Reshaping a helical minibinder for a DUF4258 domain

The binder covers a surface where a helix, strands and neighbouring loops meet on a DUF4258 domain-containing protein from Betaproteobacteria. Exposed aromatic and aliphatic side chains lie there among charged ones. All structures and binding changes here are computed predictions, not experimental observations.

Target sequence: MSSYKSLSDFEVLQDVRALVRRNRIRFTVHAEERMAERGFDRSQVRDCLSSGFFVERPSLPNRNGVVEYKFNMQAVIDGDTMQVVASLRPDENVVVITVIDSN

Starting binder: METKEEILKKYLKYVLMFLEGFLKSGDKSEKTFDLMAKVALNQIKLDVEENKGSEDEEEKEIYKKKVEIFEEIIELIEEIKKILFQ

Co-folded model of the target and the binder:
């Protein structure tokens, strides 16, 4: 079993922001549906992931062969807070799972 | 064991991220500053609370250091706010 070093909260945050700047972001069908329902577009989600901070510490699900951090990021977008729930595959991509309108 | 200098550097990186976000926001109002600061301070508080309530003496010492630095960060953000909005 190879030894691995888990990322700190700061390292996860940095990697999310770096990947979003490089347009390494994907949206699930579920996320797109919630965005439409709640009036958010992809630009707002990118802004949240580029300027936000974690609501709670990212979790690392114990999944076979996949390193993936789940997180809930909160940011101030257009004068109000919003939250984006997403996952990070380090140095690979960010996958947006859903959006929450948090006032 | 984390030193005060290491803790300060870590929290200052969060502060810089907060300020960058504020400068890019397009809305540079005091309300937006306060809301964004609250969000960023919550991130730092998560780190502080990592060591809260431990019975281990090293962890207690780290918690004490983190609380002291966190208070200084709050004061720093308030001084920046005064510069921007007074």
């Amino acid at each position: 079993m190879s030894s691995y070093k888990s990322l700190s909260d700061f390292e996860v945050l940095q990697d999310v922001r770096a990947l979003v700047r490089r347009n390494r972001i994907r949206f699930t069908v579920h996320a797109e549906e919630r965005m439409a329902e709640r009036g958010f577009d992809r630009s707002q989600v990118r802004d949240c992931l580029s300027s936000g901070f974690f609501v709670e510490r990212p979790s690392l699900p114990n999944r076979n062969g996949v390193v993936e951090y789940k997180f809930n990021m909160q940011a101030v977008i257009d004068g109000d807070t919003m939250q984006v729930v997403a996952s990070l595959r380090p140095d690979e991509n960010v996958v947006v799972i859903t959006v929450i309108d948090s006032n | 064991m984390e030193t005060k200098e290491e803790i300060l550097k870590k929290y200052l990186k969060y502060v810089l991220m907060f300020l960058e976000g504020f400068l890019k926001s397009g809305d540079k109002s005091e309300k937006t500053f306060d809301l964004m600061a609250k969000v960023a301070l919550n991130q730092i508080k998560l780190d502080v609370e990592e060591n809260k309530g431990s019975e281990d003496e090293e962890e207690k010492e780290i918690y004490k250091k983190k609380v002291e630095i966190f208070e200084e960060i709050i004061e720093l953000i308030e001084e920046i706010k005064k510069i921007l909005f007074q």

Binder helix 1 lies against target F10, L13, R17 and F53. Helix 2 runs from target V76 past F53 to R57. Target residues are labelled as such, and all others belong to the binder. Each design is compared with the parent, the best design so far.

The first design pairs Y14A with L35K. Y14 rests against target F10, L13 and F53, and L35 against target V76. It ranks worse than the parent. Alanine only grazes the two phenylalanines, and the contacts around target F10 rearrange. K35 still meets target V76 and hydrogen-bonds to the backbone of target G79, which probably cannot make up for the missing ring.

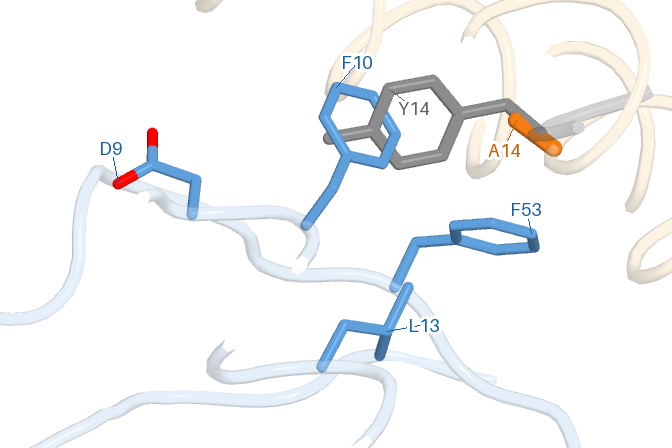
Y14A near target F10, L13 and F53, with the old side chain gray, the new one orange and target residues blue. Only one of the repeated predictions is pictured each time, with dashes for its possible hydrogen bonds; the text follows the consensus of the predictions, so the two can differ.

L35F, V39I, A40M and L46V all fall on helix 2. L35 touches target V76, V39 target F53 and Q74, A40 target F53, and L46 target F54 and E56. The design scores far below the parent, and the model cannot place it reliably. Every swap stays hydrophobic, so shape may be the difficulty.

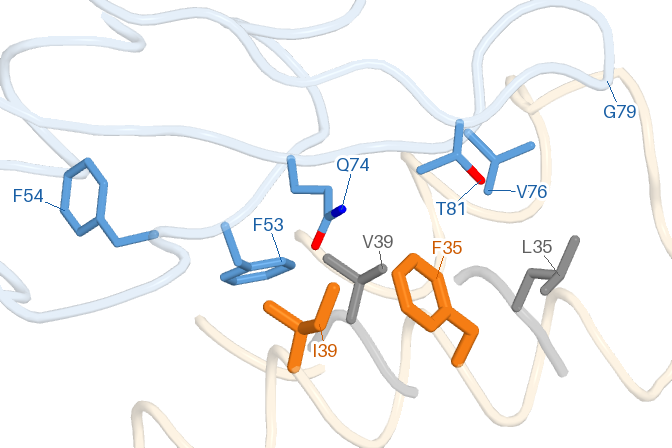
V39I and L35F with target F53, Q74 and V76.

Next come K31I, V39I, A40I and E50V. K31 has no lasting target contact, V39 and A40 share target F53, and E50 forms a salt bridge with target R57. Together they are expected to hurt badly. I31 stays clear of the target, I39 adds target A75, I40 keeps target F53, and V50 touches target R57 without a charge partner. L35 loses target V76, perhaps because adjacent β-branched side chains fit awkwardly in this helix.

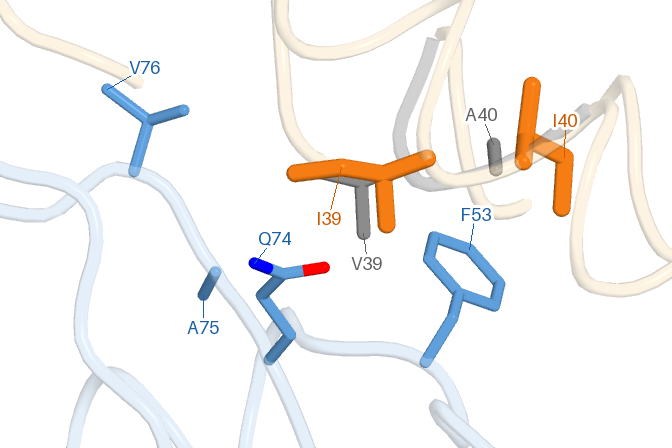
V39I and A40I with target F53, Q74, A75 and V76.

Another design combines K13L, M36D, Q43R and E50R. K13 leans on target F10, M36 on target V76 and E50 on target R57. Q43 lies against target F53 and F54 and hydrogen-bonds to the latter's backbone. The result ranks far worse, with no dependable binding mode. An acid beside a valine and an arginine facing an arginine are both plausible liabilities.

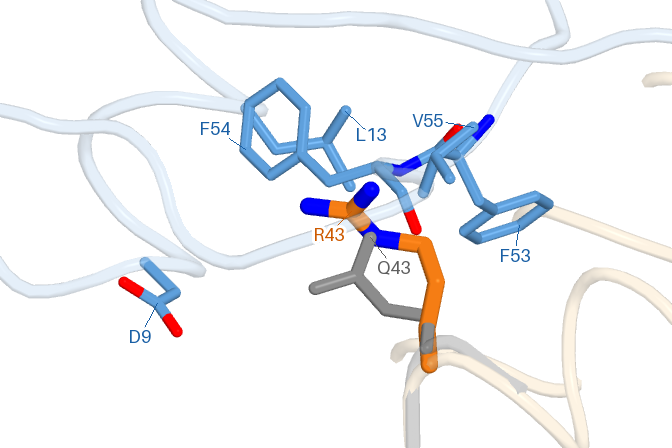
Q43R on the parent's pose, near target F53, F54 and V55.

Q43V and L46M alter the residues along the target's F53 to E56 loop. Predicted binding falls sharply, and the binder's position becomes uncertain. Valine cannot make glutamine's side-chain hydrogen bond to the target backbone, a likely cost, though L46M may contribute.

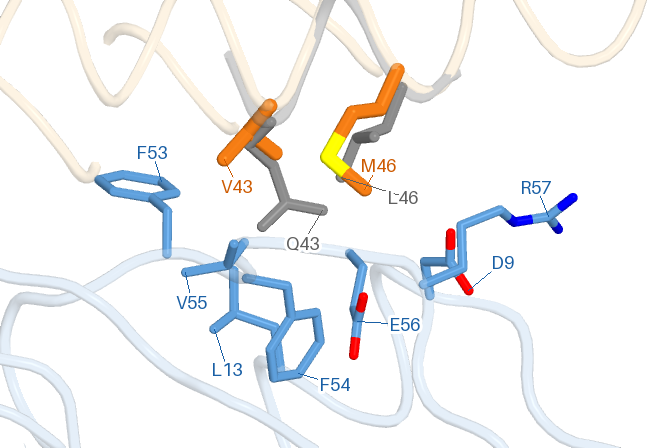
Q43V and L46M on the parent's pose, along target F53 to R57.

L35M and V39M replace the leucine on target V76 and the valine on target F53 and Q74. The pair is expected to help and becomes the parent. M35 keeps target V76 and adds target D80. M39 leaves target F53 and stretches across target Q74, A75, V76 and T81. Long, flexible methionine seems able to follow these strands where the shorter valine cannot reach.

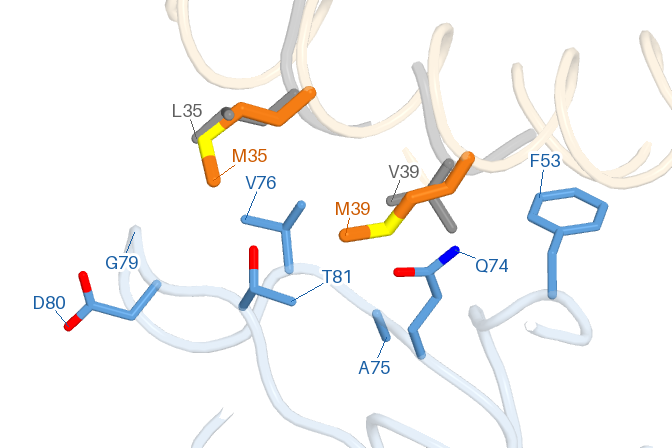
V39M and L35M with target Q74, A75, V76, D80 and T81.

K13G and A40M change residues touching target F10 and F53, respectively. The design scores level with the parent, which stays. Glycine hardly reaches target F10, M40 rests on target F53, and N42 loses the hydrogen bond it makes to the backbone of target V55 in the parent. The swaps may each be mild, or they may cancel.

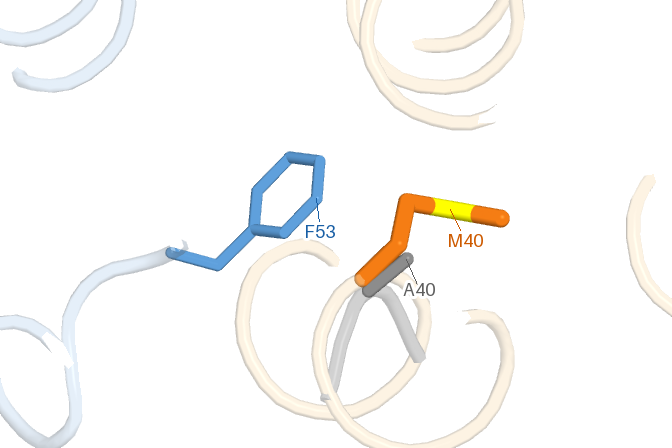
A40M beside target F53.

With M17K comes E50M. M17 spans target F10, L13, Q14, R17 and F53, while E50 pairs with target R57. This design ranks far worse and finds no convincing placement. Lysine would put a charge in a largely hydrophobic patch, near target R17, which makes it the likelier cause.

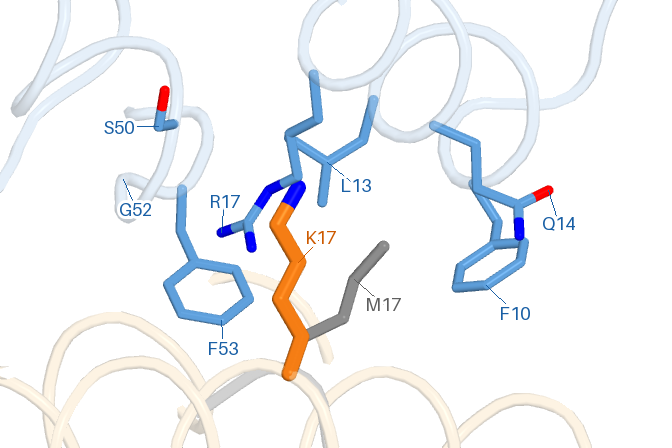
M17K on the parent's pose, among target F10, L13, R17 and F53.

Y14L and L46R follow. In this parent, Y14 touches target F10, L13 and F53 and hydrogen-bonds to the target F10 backbone, while L46 meets target E56 and R57. The swaps are expected to hurt. L14 loses that bond and target L13. R46 hydrogen-bonds to the backbone of target F54 and V55, but M17, M35 and M39 each give up some packing. The new polar bonds apparently do not compensate.

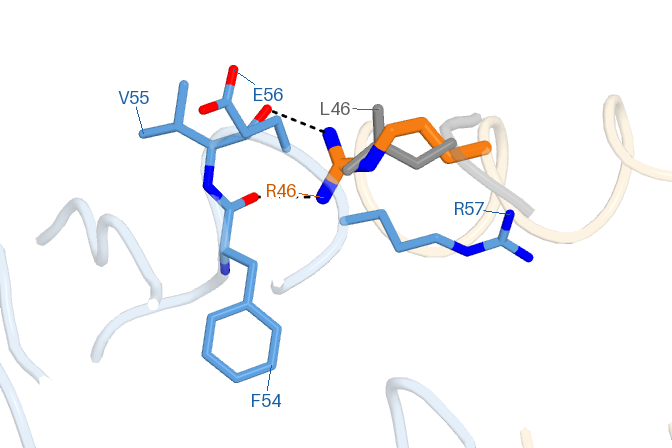
L46R with target F54, V55, E56 and R57.

K13I, Y14R, L46F and E50K change both helices. K13 and Y14 share target F10, and L46 and E50 share target R57. The design scores far below the parent, with no trustworthy complex. Charge in the aromatic patch or repulsion between K50 and target R57 could be responsible.

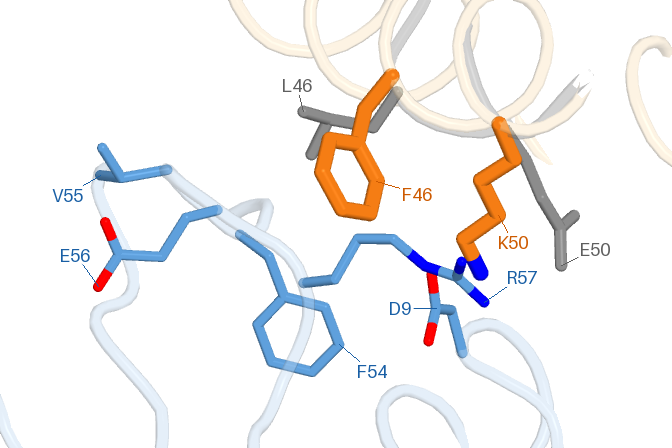
L46F and E50K on the parent's pose, near target E56 and R57.

Y14F, M36Q, A40P and N42I arrive together. Y14 and N42 hydrogen-bond to the backbone of target F10 and V55, respectively, M36 covers target V76, and A40 meets target F53. A large loss is predicted, and the pose is unresolved. Both hydrogen-bonding groups are gone, and proline probably distorts helix 2.

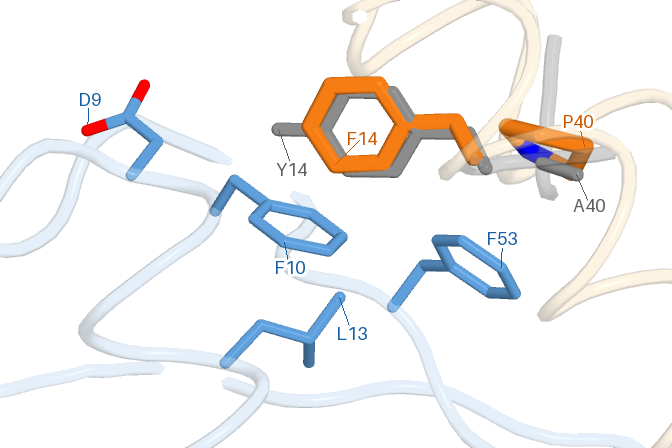
Y14F and A40P near target F10, L13 and F53.

Next are K10R, K13S, A40M and E50I. K10 makes no consistent target contact, K13 touches target F10, A40 target F53, and E50 has its salt bridge to target R57. The design ranks better and takes over as parent. R10 and S13 both meet target F10, M40 lies on target F53, and I50 sits against target R57, while M35 lets go of target D80. Extra cover for the phenylalanines may explain the gain, though no swap can be credited alone. The salt bridge appears dispensable.

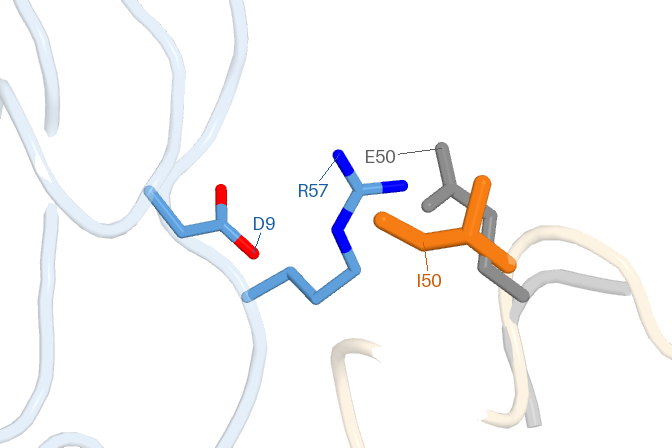
E50I with target D9 and R57.

Y14W and I50D replace the tyrosine on target F10, L13 and F53 and the isoleucine on target R57. They are expected to hurt greatly. W14 keeps the same partners and D50 restores a salt bridge, but M17 loses target F10 and F53. The larger ring may push M17 out of place.

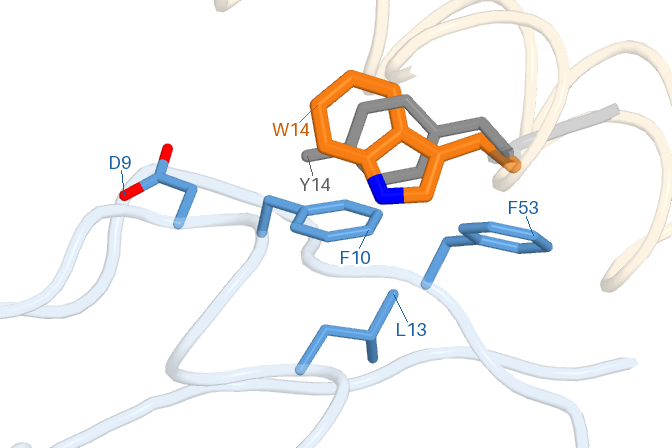
Y14W with target F10, L13 and F53.

M35L and M40L exchange the methionines on target V76 and F53. The ranking is essentially unchanged, and the parent is kept. Each leucine holds the same partner. Elsewhere E20 forms a salt bridge with target R21, N42 hydrogen-bonds to the target F54 backbone, and L46 touches that residue, without net benefit. Either side chain seems adequate, which points to V39M as the likelier source of the earlier gain.

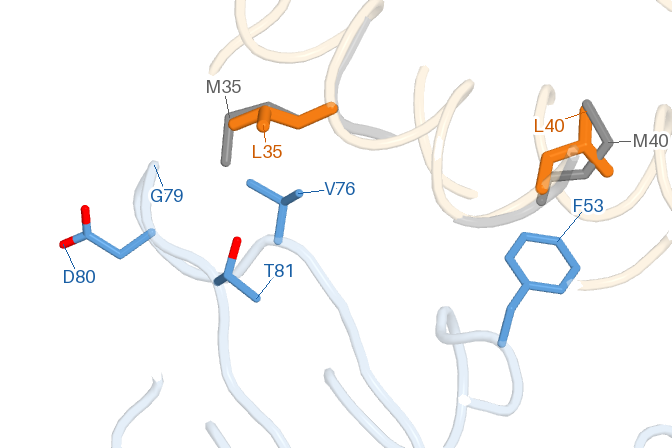
M35L and M40L with target V76 and F53.

S13N, Y14N, M40I and Q43E affect residues around target F10 and F53, including the glutamine bonded to the target F54 backbone. The design scores far below the parent and cannot be positioned with confidence. Asparagine lacks the ring, and charged glutamate cannot donate a hydrogen bond, so both are suspects.

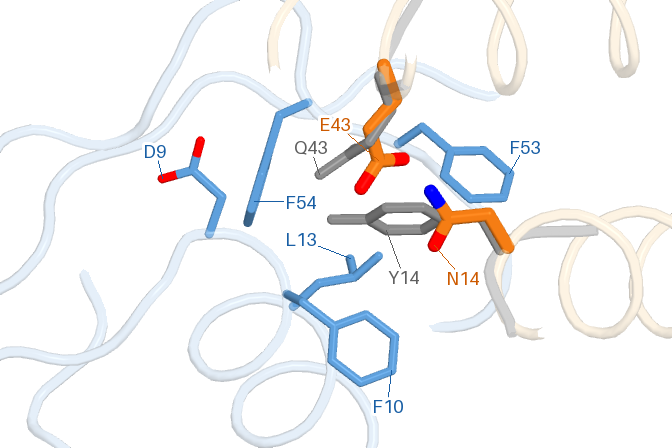
Q43E and Y14N on the parent's pose, near target F10, F53 and F54.

In the design with R10Q, Y14W, F18D and M36L, the old R10 and Y14 touch target F10, Y14 and F18 touch target F53, and M36 touches target V76. It ranks far worse, with no settled arrangement. An acid against target F53 probably adds to any crowding from tryptophan.

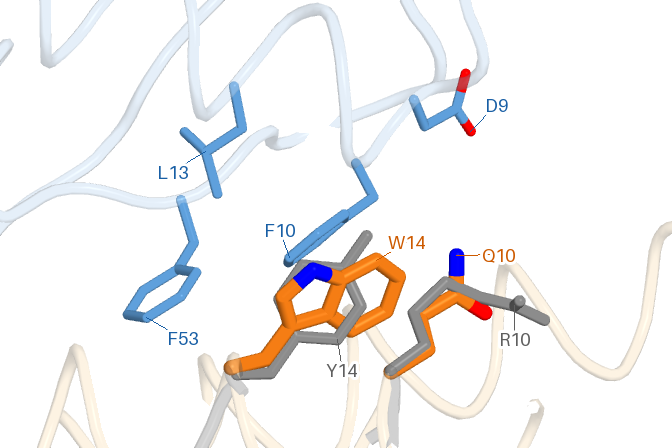
Y14W and R10Q on the parent's pose, near target F10, L13 and F53.

The best design overall carries K10R, K13S, L35M, V39M, A40M and E50I. It ranks far better than the start, and its interface is predicted with confidence.

Final binder: METKEEILKRYLSYVLMFLEGFLKSGDKSEKTFDMMAKMMLNQIKLDVEINKGSEDEEEKEIYKKKVEIFEEIIELIEEIKKILFQ

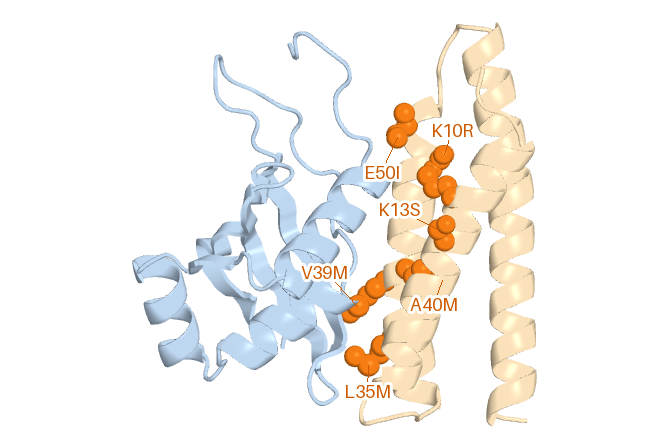
The final complex, target pale blue and binder pale orange, with side chains changed from the start as orange spheres.

The predictions favor a binder that covers target F10, L13 and F53 with Y14, M17 and F18. Every design replacing Y14 ranks worse, although it never changes alone. Along the target's Q74 to V76 strand, they favor a long, flexible methionine at binder position 39, with M36 retained and methionine or leucine at 35. Position 40 accepts alanine, methionine or leucine. The target's F54 and V55 backbone appears to suit the neutral amides of Q43 and N42, with L46 alongside. Position 13 can be small, and isoleucine at 50 can face target R57 without a salt bridge.

With the caution that swaps come in groups, the predictions argue against charge at binder positions 14, 17, 18, 36 and 43, a larger ring at 14, isoleucine at 39 or 40, proline within helix 2, and a positive residue at 50.